# Mutating a helical minibinder against a Tibeticola thioredoxin

A lone tyrosine is the only aromatic residue at this site, a largely helical surface of alanines, prolines, arginines and other side chains on the thiol-disulfide isomerase/thioredoxin of Tibeticola. Against it lay a 63-residue minibinder with two helices. All structures and binding effects here were computed, and none was measured.

Target sequence: MAAAPTPADPPGLDGARLRPWPQARSLAPLELPTLDGRTMTWAAFRGRLLLLNFWATWCPPCRAEMPTLAALPQVLGEDRVAVLAVNFRESARTVRAYLARSGVDVAVAFDSTGGFTQAMGVQAFPTTILIDRQGRPLWLIEGEVDWSQPKVLRWIEAL

Starting binder: SLEEEFKKFKKEFLKKQAKYFDEMEKSGGFTEEAEKLEIEFLYFYKEYSKLMIRYLREVVKND

Computed backbone of the complex, before any changes:
């Protein structure tokens, strides 16, 4: 009989620190503006695994991982995996300039006050929170991840 | 192999990215040096992204 593996066992993430989401911590409400002027909410991601990434343009490890993170929906299916890059306290003008200069194509929401980042318990950049298809937080990952590693890709696919 | 090609290109991309952003930080903005590095960097980013997606799709397909 085949076991139903969920959540999948995590791989080693080298320099990043991976922890289960703390059971006592609830997700903060998501109500953040996006580049296109809409308000992003949790409802946009129901049915998909969400990689919720916290970053800033001045963060070198954020810059290094972003291309590998941005590739995941194209590789695994946009109907199965979503990425949202939550920008920490930078203007839309700053972020648009960065995206143009870096070439990165990723969905961005703006945490202009830093209040959402703080409420989610994020203390360092980059930080990625994995949220399941039902909106339940699974994993908290602090530090740069190379999301293009086959072991990481297989792990994400299995979640 | 596609894996070897991808790993080699990734290493080059990360060097180019680091050099490009280091130059931006040193100059405080646009310089002629930063502009030259930007053109080169964006070419490598585009090629890196194409190669990464091809490679990762093969990884998924072969699982």
């Amino acid at each position: 009989m085949a076991a139903a593996p969920t959540p999948a066992d995590p791989p080693g993430l080298d320099g990043a620190r991976l922890r289960p989401w703390p059971q006592a911590r609830s997700l903060a409400p998501l109500e953040l503006p996006t580049l296109d002027g809409r308000t992003m909410t949790w409802a946009a991601f129901r049915g998909r695994l969400l990689l919720l990434n916290f970053w800033a343009t001045w963060c070198p490890p954020c810059r290094a991982e972003m291309p590998t993170l941005a590739a995941l929906p194209q590789v695994l299916g946009e109907d199965r995996v979503a990425v949202l890059a939550v920008n920490f306290r930078e203007s839309a003008r700053t972020v648009r300039a960065y995206l143009a200069r870096s070439g990165v194509d990723v969905a961005v929401a703006f945490d202009s006050t830093g209040g959402f980042t703080q409420a989610m318990g994020v203390q360092a950049f980059p930080t990625t929170i994995l949220i399941d298809r039902q909106g339940r937080p699974l994993w908290l990952i602090e530090g740069e991840v190379d999301w293009s590693q086959p072991k990481v890709l297989r792990w994400i696919e299995a979640l | 192999s596609l894996e070897e090609e991808f790993k080699k290109f990734k290493k080059e991309f990360l060097k180019k990215q680091a050099k490009y952003f280091d130059e931006m930080e040193k100059s405080g903005g646009f310089t002629e040096e930063a502009e030259k590095l930007e053109i080169e960097f964006l070419y490598f980013y585009k090629e890196y992204s194409k190669l990464m997606i091809r490679y990762l799709r093969e990884v998924v397909k072969n699982d």

Each mutant changed one binder residue and was compared with the current lead, at first the starting design.

## 1. I53F

Ile53, in the binder's second helix, rested against the target's Gln74 and Val75. Phenylalanine here was predicted to diminish binding sharply. The ring added a contact with target Ala71, but binder Arg57 lost its hold on Gln74 and Val75, and binder Met52 left target Ser148. The extra bulk probably displaced its neighbors.

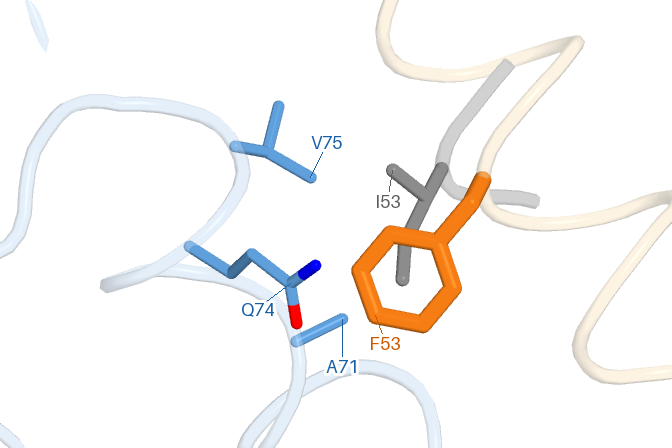
I53F beside Ala71, Gln74 and Val75, with the old side chain gray, the new one orange and target residues blue. In every panel, a dashed line is a polar contact in that particular model; some don't hold up in repeat predictions, and the text doesn't count them.

## 2. L14Y

In the first helix, Leu14 touched the target's Ala64. The tyrosine mutant scored below the current lead. It gained a hydrogen bond to the Ala64 backbone, but binder Gln17 and Tyr48 stopped packing against target Arg63 and Pro67, respectively. The new bond apparently did not repay that disturbance.

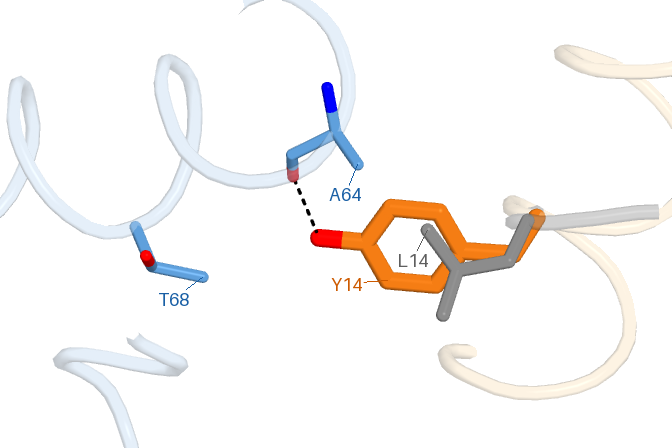
L14Y with target Ala64 and Thr68.

## 3. V60L

Val60, near the end of the second helix, contacted only Leu153 of the target. Leucine was predicted to boost binding, and this mutant became the current lead. The longer side chain kept Leu153 and also reached target Val75 and Leu76. Fuller coverage of this hydrophobic patch likely outweighed the loss of binder Arg57's contact with Val75.

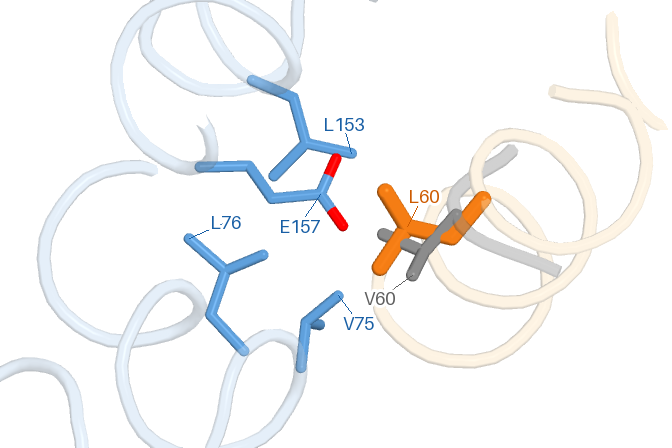
V60L with target Val75, Leu76, Leu153 and Glu157.

## 4. R57K

Arg57, in the second helix, hydrogen-bonded to the backbone of target Gln74. With lysine, the score was essentially unchanged, so arginine stayed. Lys57 gave up the bond and lay against target Val75 instead, suggesting that the bond was replaceable.

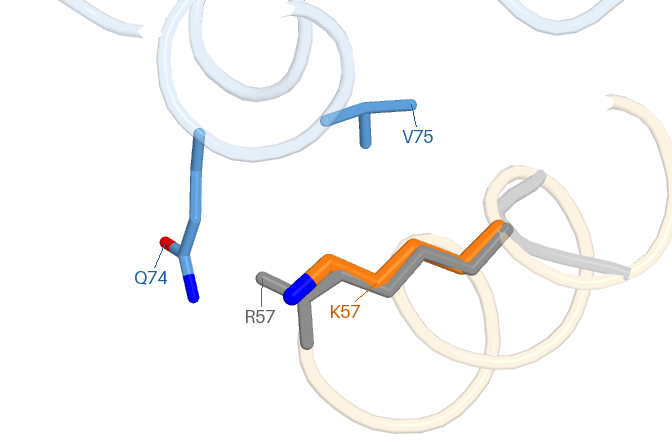
R57K with target Gln74 and Val75.

## 5. E38L

Glu38, early in the second helix, leaned on the target's Arg101 and formed a salt bridge with it. The predicted effect of leucine was negative. Leu38 still touched Arg101, but without the bridge. A wholly nonpolar side chain may be a poor neighbor for this charged residue.

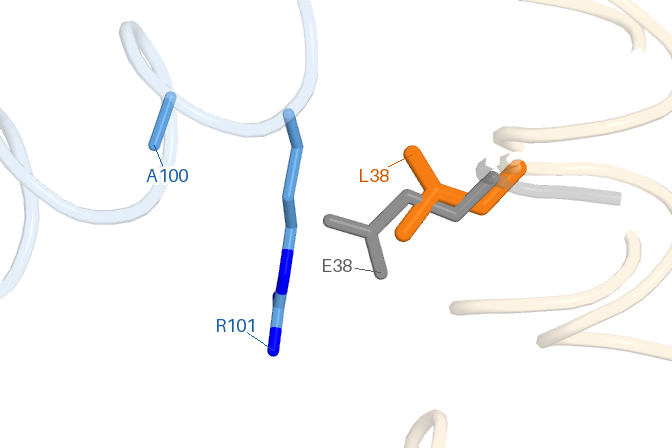
E38L with target Ala100 and Arg101.

## 6. E38D

Next, the same glutamate, still paired with target Arg101, was shortened to aspartate. The calculation showed no clear preference, and Glu38 remained. Asp38 touched Arg101 but also lacked the salt bridge, so leucine's penalty probably reflected lost polarity more than the loss of that particular bond.

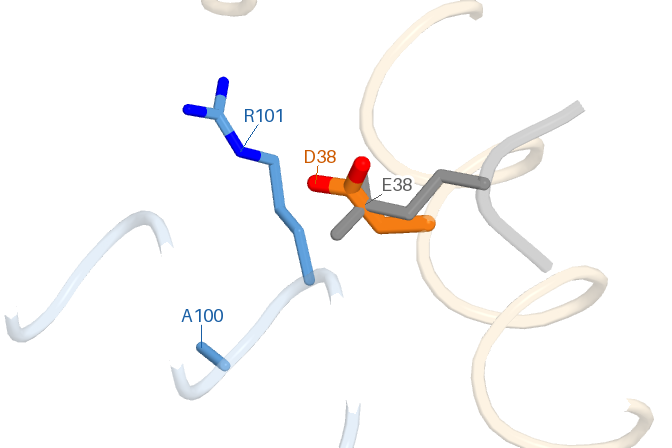
E38D with target Ala100 and Arg101.

## 7. L56F

Leu56, in the second helix, nestled among the target's Val75, Ser148 and Leu153. Phenylalanine was expected to reduce affinity. It kept those partners and added target Thr68, Ala71 and Leu72, but binder Leu42, Met52 and Arg57 each lost an interaction. The ring may have wedged the helix out of position, despite touching more residues.

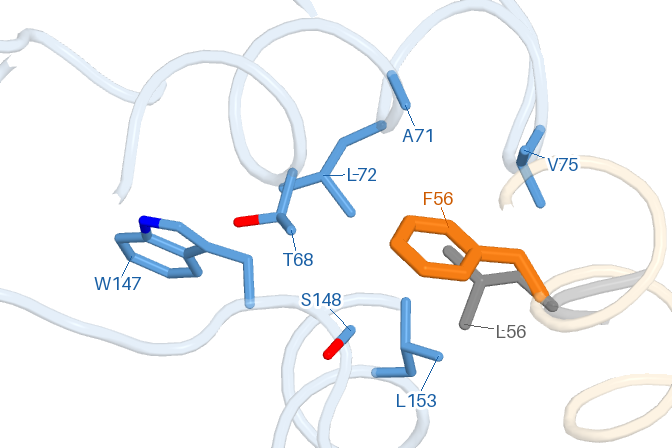
L56F among target Thr68, Ala71, Leu72, Val75, Trp147, Ser148 and Leu153.

## 8. D63N

The binder's last residue, Asp63, formed a salt bridge with target Arg154 while lying near the like-charged target Glu157. Asparagine scored level with the current lead and was not kept. It packed against Arg154 and hydrogen-bonded to it. Removing the charge plausibly sacrificed an attraction and relieved a repulsion in similar measure.

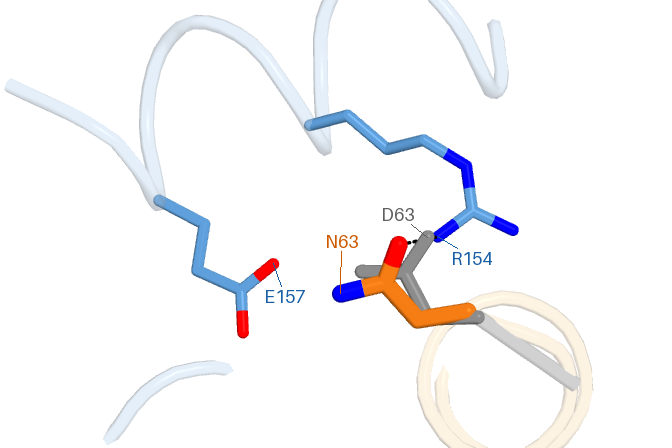
D63N with target Arg154 and Glu157.

## 9. F21L

From the first helix, Phe21 spanned the target's Arg63, Ser102 and Tyr98, the lone tyrosine. Leucine was strongly disfavored by the calculation. In a shifted pose, it touched target Pro60 and Arg63 but neither Tyr98 nor Ser102, and binder Leu14 left target Ala64. The broad aromatic ring seemed necessary to seat this helix.

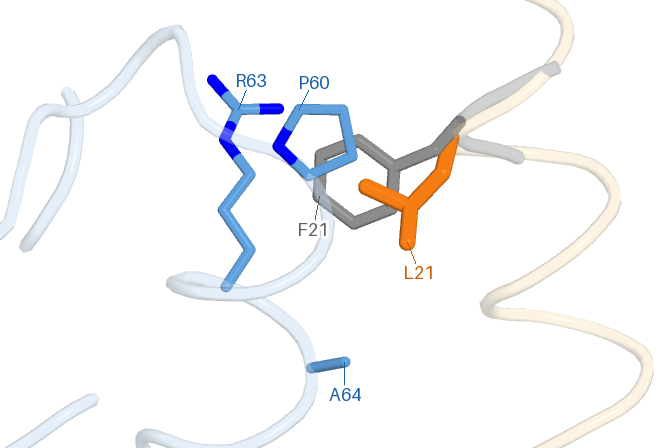
F21L with target Pro60, Arg63 and Ala64, the old binder laid onto the new pose.

## 10. S49F

Ser49, midway along the second helix, had no consistent contact with the target. The phenylalanine mutant scored above the current lead and replaced it, carrying V60L along. The ring covered target Ala70, Ala71 and Gln74, and binder Ile53 now reached Ala71 too, although Arg57 lost its backbone hydrogen bond. The small alanines probably offered a nonpolar shelf that serine had left unused.

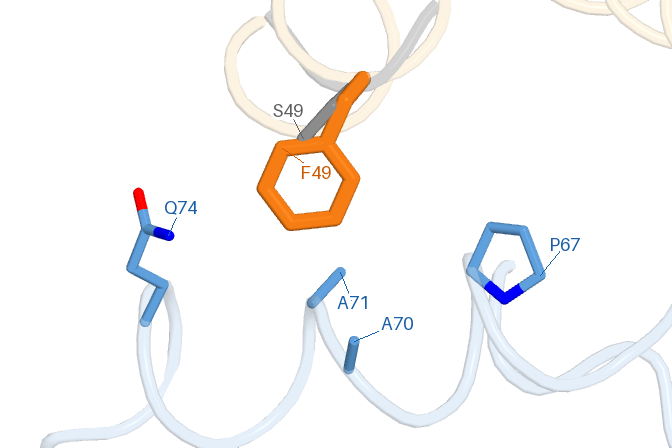
S49F with target Pro67, Ala70, Ala71 and Gln74.

## 11. F13Y

Phe13, in the first helix, lay against the target's Pro67. Tyrosine had a neutral predicted effect and was not adopted. It preserved the same contact, consistent with either aromatic face suiting the proline ring and the hydroxyl adding little.

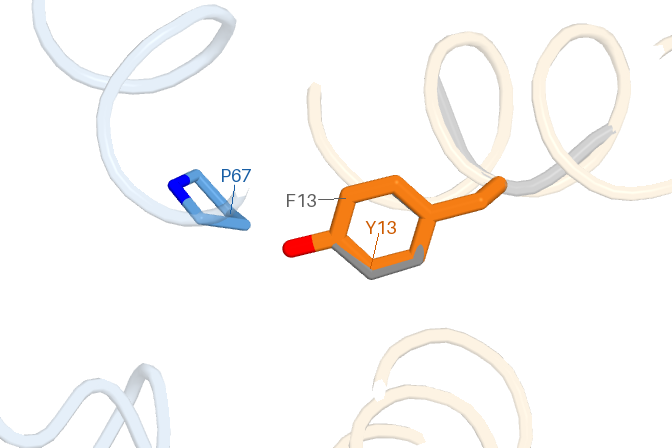
F13Y with target Pro67.

## 12. E25D

Glu25, in the first helix, had formed a salt bridge with target Arg63 in the starting design but had no steady partner in the current lead. Aspartate left expected affinity about the same, so glutamate stayed. Asp25 only grazed Arg63, probably too lightly to matter.

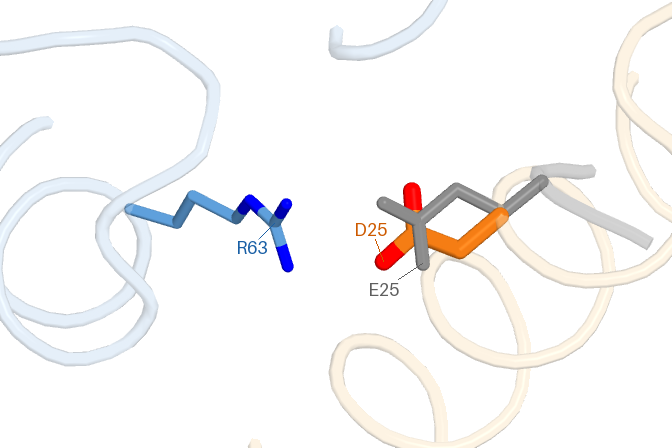
E25D with target Arg63.

## 13. E38Q

By now, binder Glu38 merely brushed the target's Ala100 and Arg101. Glutamine was neither favored nor disfavored, and the current lead stood. Gln38 settled against Arg101. Together with the leucine and aspartate mutants, this suggested that polarity sufficed here, with or without a charge.

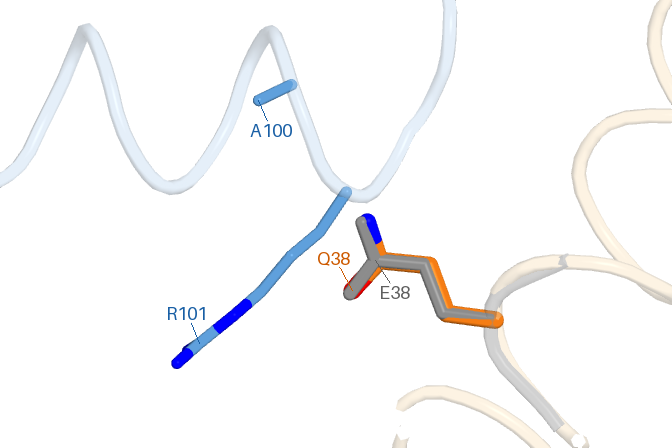
E38Q with target Ala100 and Arg101.

## 14. Y48F

Tyr48, in the second helix, also packed against target Pro67. The phenylalanine mutant scored on a par with the current lead and was set aside. Its ring made only a glancing contact with Pro67, so neither the hydroxyl nor a snug fit there appeared essential.

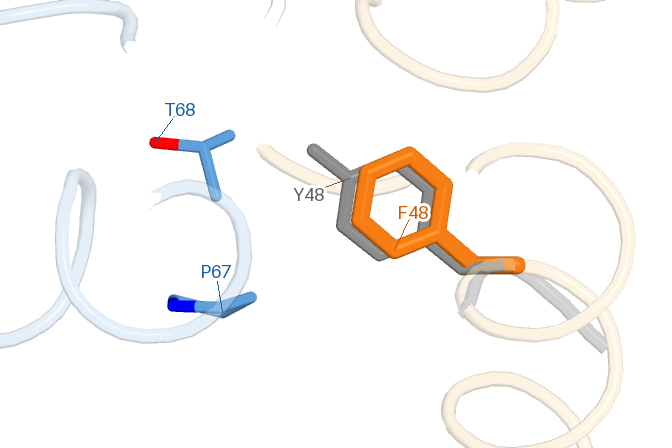
Y48F with target Pro67 and Thr68.

## 15. Q17R

Gln17, in the first helix, lay along target Arg63 and hydrogen-bonded to its backbone. Arginine was expected to reduce affinity greatly. It retained the bond but packed against target Ala64 instead, while binder Leu14, Phe21 and Tyr48 lost contact with Ala64, Arg63 and Pro67, respectively. Crowding, perhaps compounded by a positive charge near Arg63, was the likely cause.

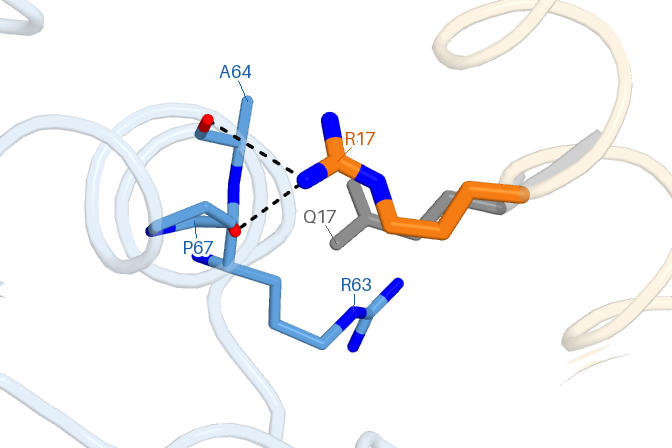
Q17R with target Arg63, Ala64 and Pro67.

## 16. Y48R

Binder Tyr48, still resting on target Pro67, was next changed to arginine. The predicted effect was strongly negative. The mutant could not be placed reliably on the target, so its contacts offered no explanation. Since phenylalanine was tolerated, losing the ring or introducing a charge may have been responsible.

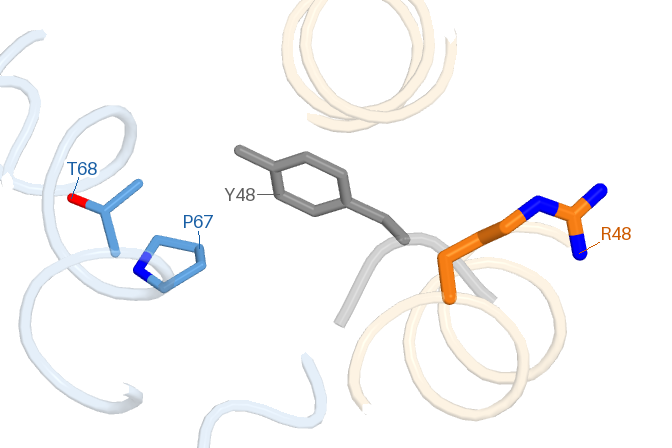
Y48R with target Pro67 and Thr68.

## 17. D63N

This mutation was tested again, now with Phe49 present and binder Asp63 both touching target Arg154 and forming a salt bridge with it. Predicted binding again hardly moved, and aspartate was retained. Residue 63 now hydrogen-bonded to Arg154 through its backbone, suggesting an adaptable chain end with little need for the bridge.

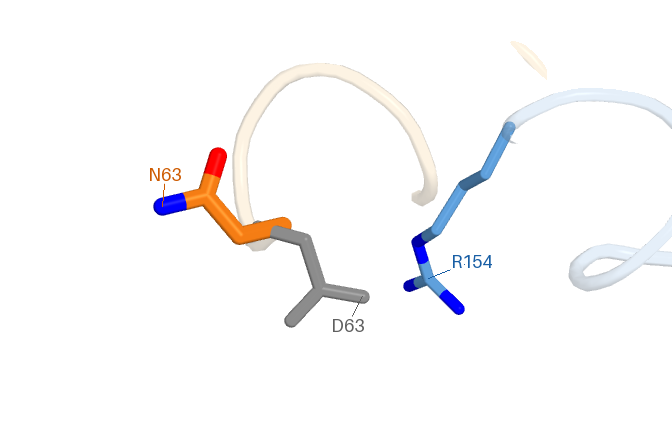
D63N with target Arg154.

## 18. K61A

Lys61, at the end of the second helix, had no lasting contact with the target. Alanine scored about the same and was not carried forward. It found no partner either, as would fit a position outside the interface.

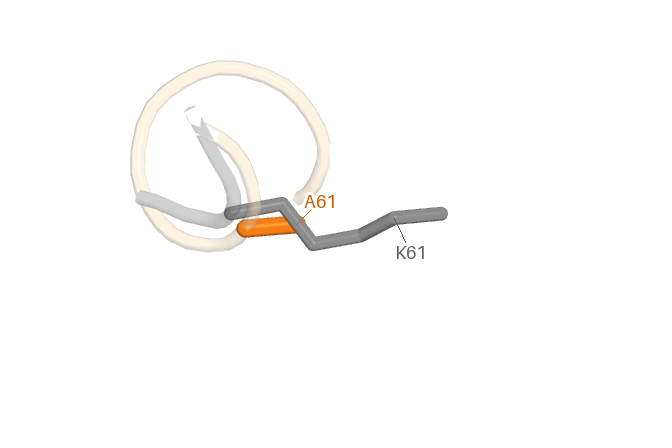
K61A, with no target residue close enough to be drawn.

## What the predictions favor at this site

The best design combined S49F + V60L. It scored far above the starting binder, and its interface was predicted with confidence.

Final binder: SLEEEFKKFKKEFLKKQAKYFDEMEKSGGFTEEAEKLEIEFLYFYKEYFKLMIRYLREVLKND

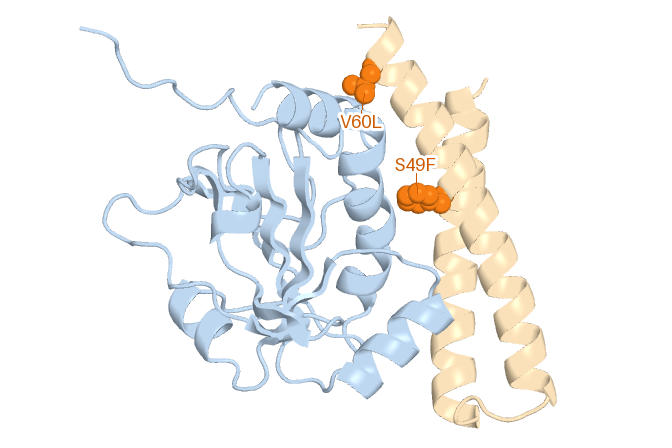
The final complex, with the target pale blue, the binder pale orange and side chains that differ from the start as orange spheres.

The predictions favored a hydrophobic face on the binder's second helix, sized to fit each spot. Phe49 covered the target's Ala70, Ala71 and Gln74, while Leu60 reached its Val75, Leu76 and Leu153. Between them, the calculation preferred Ile53 and Leu56 to phenylalanine. Binder Phe41, Tyr45, Met52 and Val59 also lined the modelled interface but were not varied.

On the first helix, the predictions favored aromatic Phe21 against target Arg63 and Tyr98, neutral Gln17 at the Arg63 backbone, and Leu14 over tyrosine at target Ala64. Near target Pro67, binder positions 13 and 48 each accepted phenylalanine or tyrosine. Position 38 did best when polar, and the mutations tried at 25, 57, 61 and 63 made little difference.

The calculations argued against arginine at binder positions 17 and 48, leucine at 21 and 38, and larger rings at 14, 53 and 56. This target appeared to reward covering unused nonpolar surface while leaving the surrounding packing largely intact.